# Side-chain swaps in an antibody Fv against a Pseudomonas LuxR-family regulator

The site on this LuxR-family regulatory protein from Pseudomonas poses a problem of mixed chemistry. Phenylalanines and leucines lie among lysine, arginine and glutamate side chains, so a binder has to cover nonpolar surface without stranding a charge away from water or a partner.

Target: MEFVTYGSLFGKLGSILAERELQCLLAIANGDTDKEVAKRDGVSPRSIKGRIESAMHKLGVFKRAALVAEAMRLGLIGFSCNMTPSPQQNHDQDSHDGVFLA

Starting Fv: VH: QVQLVQSGAEVKKPGASVKVSCKGSGYIFTDYFIHWVRQAPGQRLEWIGEILPKFGSTYYNQKFKGRVTLTVDISASTAYMELSSLRSEDTAVYYCARLVMLGGGGPAFDVWGQGTLVTVSS VL: DVVMTQSPLSLPVTPGEPASISCRSSQSLLLGNRMTWLNWYLQKPGQSPQLLIYGASNRASGVPDRFSGSGSGTDFTLKISRVEAEDVGVYYCMQILRNPITFGQGTKVEIK

Predicted starting complex, target first:
Amino acid sequence: MEFVTYGSLFGKLGSILAERELQCLLAIANGDTDKEVAKRDGVSPRSIKGRIESAMHKLGVFKRAALVAEAMRLGLIGFSCNMTPSPQQNHDQDSHDGVFLA
Amino acid sequence: QVQLVQSGAEVKKPGASVKVSCKGSGYIFTDYFIHWVRQAPGQRLEWIGEILPKFGSTYYNQKFKGRVTLTVDISASTAYMELSSLRSEDTAVYYCARLVMLGGGGPAFDVWGQGTLVTVSS
Amino acid sequence: DVVMTQSPLSLPVTPGEPASISCRSSQSLLLGNRMTWLNWYLQKPGQSPQLLIYGASNRASGVPDRFSGSGSGTDFTLKISRVEAEDVGVYYCMQILRNPITFGQGTKVEIK
Repeated sequence: MEFVTYGSLFGKLGSILAERELQCLLAIANGDTDKEVAKRDGVSPRSIKGRIESAMHKLGVFKRAALVAEAMRLGLIGFSCNMTPSPQQNHDQDSHDGVFLA
Repeated sequence: QVQLVQSGAEVKKPGASVKVSCKGSGYIFTDYFIHWVRQAPGQRLEWIGEILPKFGSTYYNQKFKGRVTLTVDISASTAYMELSSLRSEDTAVYYCARLVMLGGGGPAFDVWGQGTLVTVSS
Repeated sequence: DVVMTQSPLSLPVTPGEPASISCRSSQSLLLGNRMTWLNWYLQKPGQSPQLLIYGASNRASGVPDRFSGSGSGTDFTLKISRVEAEDVGVYYCMQILRNPITFGQGTKVEIK
């Protein structure tokens, strides 16, 4: 599988980030805490912190918000759906959902 | 304006290698994946692989793994595709393309190089 | 590999008439129940491919509104409401959900 999904987000496999790092990053980008991710994955919160720090190191950033932003900018993660939380979805307005594009 | 400009046509013997260049301009080269695609005469387009220039990370179509190497020179804003152990069926036009993530619709190749004809003949 | 199958492979058209091209994937292209990662490209004679449609139904910048895409999952359609002479060329569908990225055979649109 070339992509993983988490809620309305996707992550690209087979690039700089390992699958476990990417899954943790997606969960964090969706607002989950290390404890929440650790519980779901059956690991310690320290393991989750380690995966996020490894991802930060690989992308050359030093804060979690910067990690999410950089991963989005490079297309390693992004939105897998229309991010219109209201019921007003217009077919001809299936445009940019806050994914950063050139 | 965003452009990808490729090196010129090449004629090679079977067993040789070819290295095609793709120079990006008009955008931040390190921010976007570069993909490589080829089209043999009368055949459909065929994906070769991708590279993320910022980190040099690659992913290859398994069909070409072991014969293809993708590299970049960030200082020259140039991507390279090298294909080794050439055979006559490698005769094709080789394209580079920039991947963008378009909101609401996902990834697409928004800009393509002009193509490089590689002819492999004995 | 995800196999992409286009029909027809050749489509002679009269200027001003509509055209319709079908593309079918061997696996669903739906990501997360909402996005379909199918693109359409036009390769005009002597040119490199150019993006027409992304996400099955979104027109790329600068693409005339006579082009429209539809479909979800495995069955996709590109329509040209009124074909113009500049629309001749080969149309390709492409899936970008699963590696390797794969293209349809192409549909050659030409003026008869």

Residues were numbered sequentially along each chain rather than by an antibody scheme. Each mutant was built on the baseline, the best design up to that point, and compared with it. All structures and binding effects were computed and would have to be confirmed by experiment.

## Light CDR3 and the polar contacts of the heavy chain

The mutant carrying light I96→W was predicted to bind far more loosely than the starting Fv. The isoleucine had only grazed target F3, and with tryptophan no reliable complex was obtained. A marginal contact evidently need not mean spare room for a large ring.

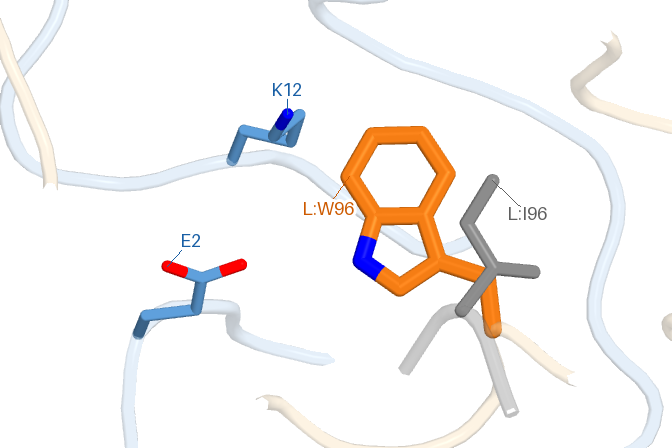
Light I96→W, with the old side chain in gray, the new one in orange, and target E2 and K12 in blue. In every panel, a dashed line is a polar contact in that particular model; only those that persist from model to model count as bonds in the text.

When heavy D31→M and light S57→Y were introduced together, the modelled complex was far weaker. Heavy D31 had formed a salt bridge with target R73, whereas light S57 had no stable contact. The mutant could not be placed with confidence. Loss of the charge pair was a plausible cause, but neither swap was examined alone.

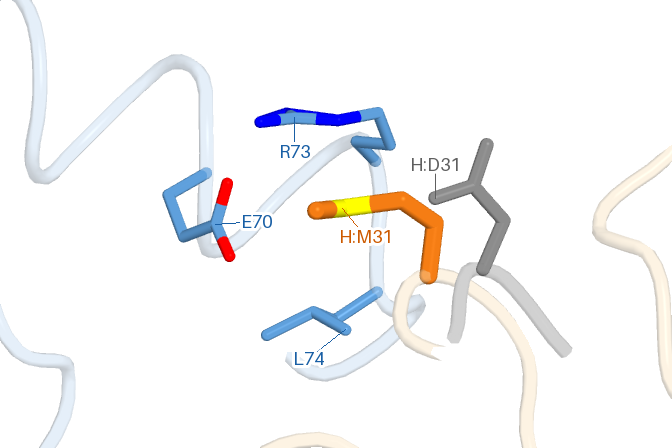
Heavy D31→M beside target E70, R73 and L74.

The heavy S57→R mutant looked, in prediction, like a far worse binder than the baseline. This CDR2 serine had hydrogen-bonded to target S15, and no dependable binding mode emerged with arginine. The long, charged side chain probably could not replace a small hydroxyl at such close range.

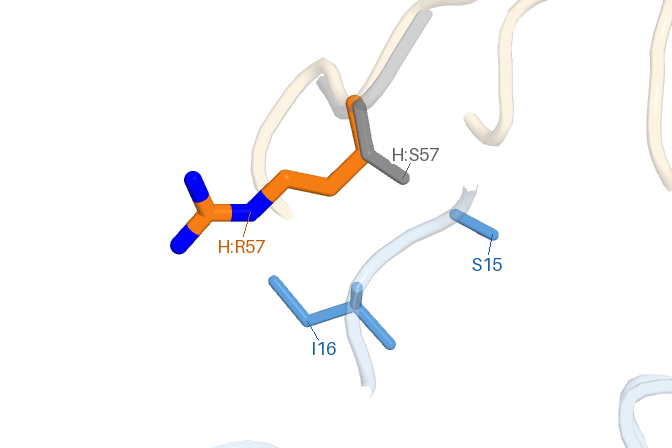
Heavy S57→R, laid onto the earlier pose, with target S15 and I16.

## Heavy CDR3 and the nonpolar patch

The computed effect of heavy L102→Y on binding was an improvement, and this mutant became the baseline. Neither leucine nor tyrosine held a persistent contact with the target, so direct contacts did not explain the gain. The pose shifted, which may indicate an indirect effect through the shape of the loop.

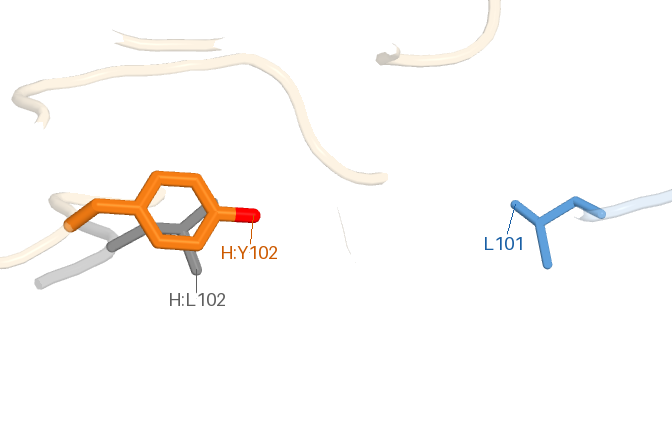
Heavy L102→Y with target L101.

Heavy M101→H was evaluated with light N99→H, and the result was predicted to bind more loosely than the baseline. The methionine had packed against target F3, F10 and G75, of which histidine kept only F10. Light H99 retained the asparagine's packing on target E2 and added a backbone hydrogen bond to it, and in the altered pose light M35 reached target F10. Poorer coverage of the nonpolar patch may have outweighed these additions, although the two swaps were not separated.

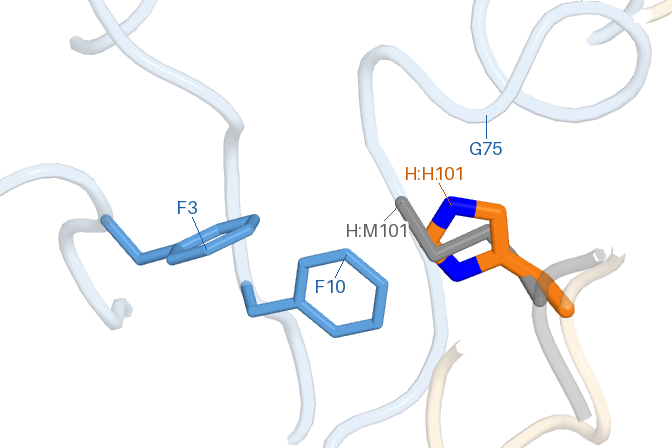
Heavy M101→H with target F3, F10 and G75.

## The surroundings of target K12

With heavy F33→Y, the predicted complex was far weaker. The CDR1 phenylalanine had rested against target K12, S15 and L76, and the tyrosine mutant found no well-defined pose. Since the two differ by one hydroxyl, the site probably lacked either room or a hydrogen-bonding partner for it.

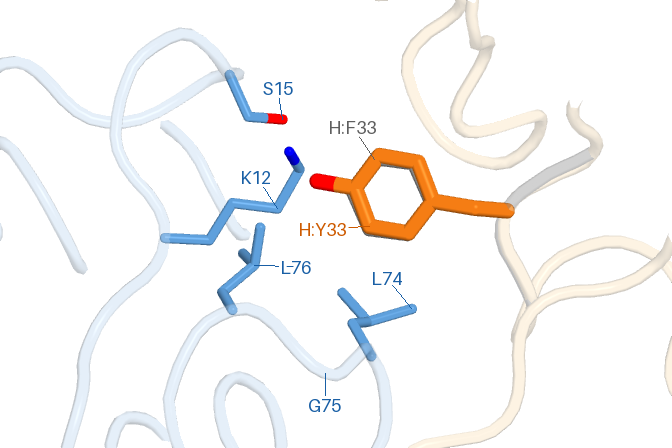
Heavy F33→Y, laid onto the earlier pose, among target K12, S15, L74, G75 and L76.

The heavy E50→K mutant was modelled as a far worse binder than the baseline. The glutamate had formed a salt bridge with target K12 while lying near the like charge of target E2. Lysine might have suited that acidic neighbour, but it yielded no credible complex, suggesting that pairing with target K12 mattered more.

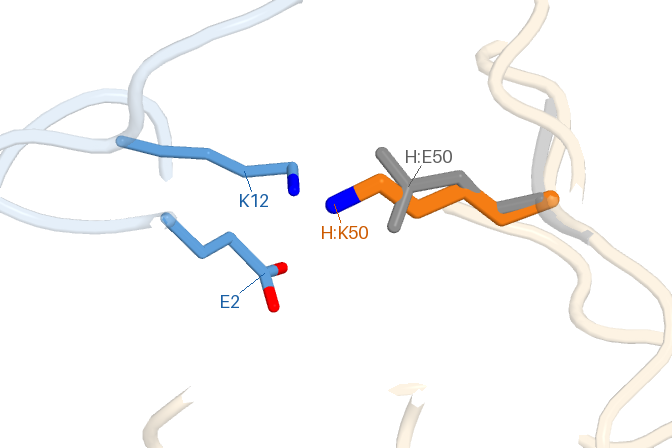
Heavy E50→K, laid onto the earlier pose, with target E2 and K12.

The predicted effect of heavy F33→S combined with light M35→Y was a large reduction in binding. The swaps removed the ring that lay on target K12, S15 and L76 and replaced a flexible methionine that touched target S80. The new arrangement was too uncertain to read, and this mutant alone could not show which swap was responsible.

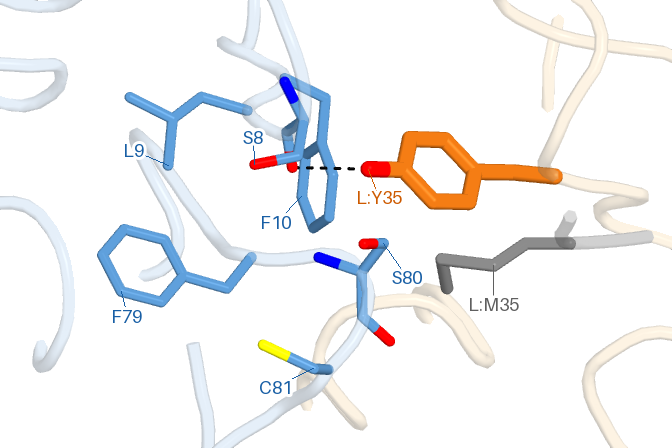
Light M35→Y near target F10, F79, S80 and C81.

## Light CDR2 and CDR3

The mutant carrying light S61→M was predicted to bind about as tightly as the baseline, and the swap was not kept. Although the pose moved, neither side chain steadily engaged the target, as would fit a position outside the interface.

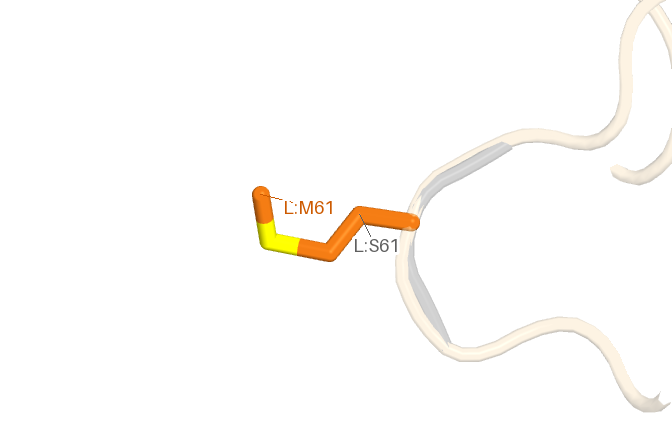
Light S61→M, with the old binder laid onto the new pose and no target residue near enough to draw.

When light N99→K was introduced, the computed complex was far weaker. Asparagine had packed against target E2, and the lysine mutant had no trustworthy pose. A nearby acid thus did not guarantee a useful salt bridge, perhaps because lysine was too long for the space or costly to remove from water.

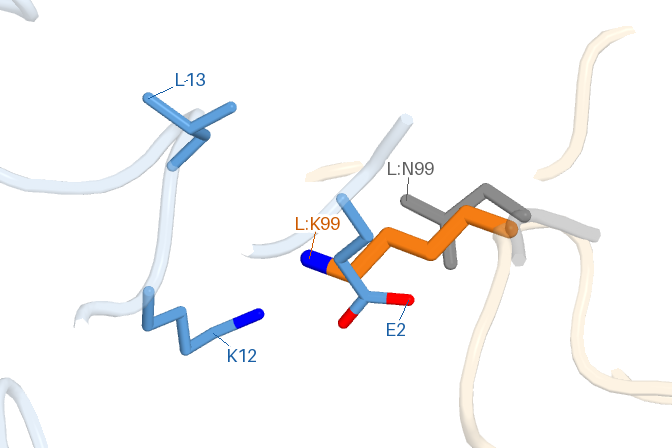
Light N99→K, laid onto the earlier pose, with target E2, K12 and L13.

## Heavy CDR3 and light CDR1

The heavy G104→D mutant looked like a worse binder than the baseline in the models. Glycine had lightly brushed target F79, S80, C81 and N82. After a shift in pose, aspartate made only glancing contact with target N82 and T84. Adding a charged side chain may have kept the loop from approaching closely.

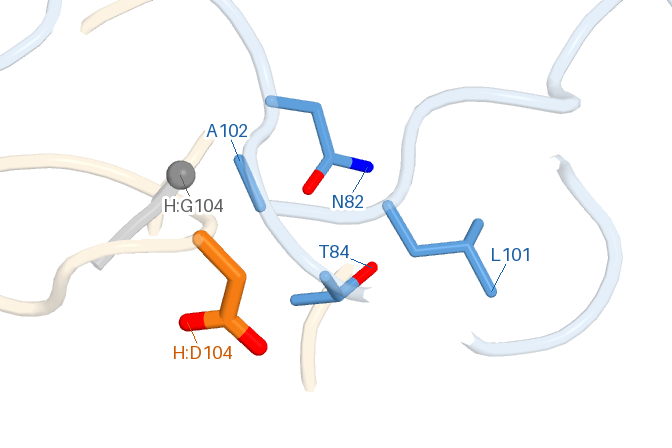
Heavy G104→D, with the old binder laid onto the new pose, near target N82, T84, L101 and A102.

The predicted effect of light R34→Y together with light W37→F was an improvement, and both swaps joined heavy Y102 in the baseline. Arginine had packed on target C81, whereas tyrosine lay against target S80 and hydrogen-bonded to the backbone of target G7. Phenylalanine preserved the tryptophan's contacts with target F3 and F10 using a smaller ring.

Other residues also adjusted. Light L31 exchanged target F10 for F3, light M35 gained target F10, and heavy M101 gained target K12. The new hydrogen bond and the repacking could both have contributed, so neither swap could be credited alone.

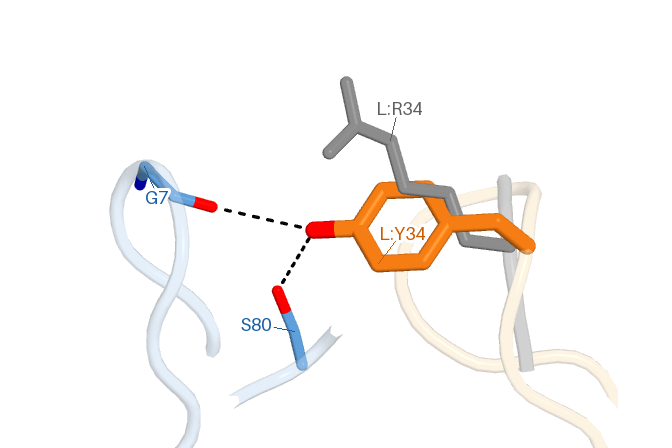
Light R34→Y, with the old binder laid onto the new pose, beside target G7 and S80.

Heavy P107→V gave a mutant expected to bind about as tightly as the baseline, and it was not carried forward. Proline had packed on target F3, and valine reached both F3 and F10. However, the pose changed and heavy M101 lost target K12, so the gain and the loss may have cancelled.

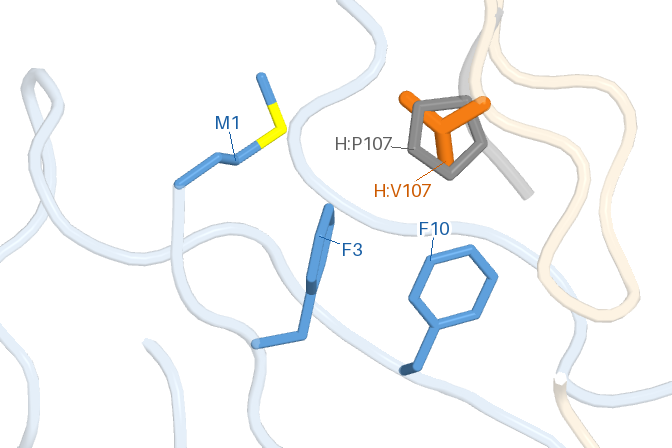
Heavy P107→V with target M1, F3 and F10.

## The CDR3 loops and heavy CDR1

When heavy Y102→T and light N99→Q were introduced, the modelled complex was weaker. In the baseline the tyrosine skimmed target F79 and S95, and threonine kept only the faint contact with F79. Glutamine still packed on target E2 and added a backbone hydrogen bond to it, while light Y34 reached target N82 in the shifted pose. The contacts did not readily explain the decline. A role for the tyrosine in shaping heavy CDR3 would fit its earlier advantage over leucine, but the light-chain swap could not be excluded.

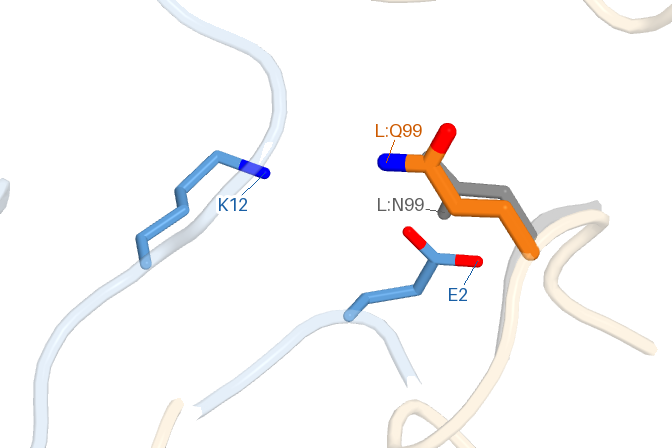
Light N99→Q with target E2 and K12.

The mutant with heavy F33→S alone was predicted to be a far worse binder than the baseline. Without the ring against target K12, S15 and L76, no convincing complex formed. This swap could therefore have accounted for the earlier loss with light M35→Y, whose own effect remained unknown. Because serine and tyrosine both fared badly, the position appeared to need a nonpolar side chain of closely matched size.

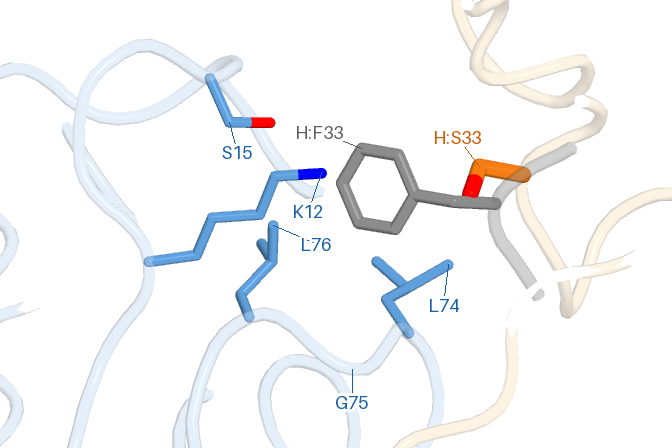
Heavy F33→S among target K12, S15, L74, G75 and L76.

## The whole interface

The best design carried heavy L102→Y, light R34→Y and light W37→F. It was predicted to bind far better than the starting Fv, and its interface was modelled with moderate confidence.

Final Fv: VH: QVQLVQSGAEVKKPGASVKVSCKGSGYIFTDYFIHWVRQAPGQRLEWIGEILPKFGSTYYNQKFKGRVTLTVDISASTAYMELSSLRSEDTAVYYCARLVMYGGGGPAFDVWGQGTLVTVSS VL: DVVMTQSPLSLPVTPGEPASISCRSSQSLLLGNYMTFLNWYLQKPGQSPQLLIYGASNRASGVPDRFSGSGSGTDFTLKISRVEAEDVGVYYCMQILRNPITFGQGTKVEIK

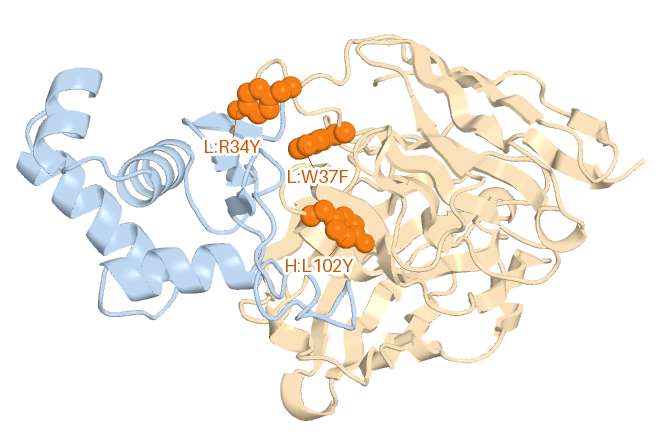
The final complex, with the target in pale blue, the binder in pale orange, and the side chains that differ from the start as orange spheres.

Around target K12, the predictions favored phenylalanine at heavy 33 for packing and glutamate at heavy 50 for a salt bridge. Target F3 and F10 were covered by nonpolar side chains: heavy M101 and P107 and light L31, M35 and F37, with valine tolerated at heavy 107. Heavy K54 paired with target E70, and heavy F55 lay on target I16, L59 and L74, although neither position was varied.

The models also preferred tyrosine at light 34 in combination with phenylalanine at light 37, and tyrosine at heavy 102 despite its slight contact. They favored glycine at heavy 104, whose backbone hydrogen-bonded to that of target F79 in the final design.

The predictions argued against a hydroxyl-bearing residue at heavy 33, charge reversal at heavy 50, tryptophan at light 96 and aspartate at heavy 104. At heavy 57 and light 99, they favored the compact, neutral serine and asparagine over long, positively charged side chains.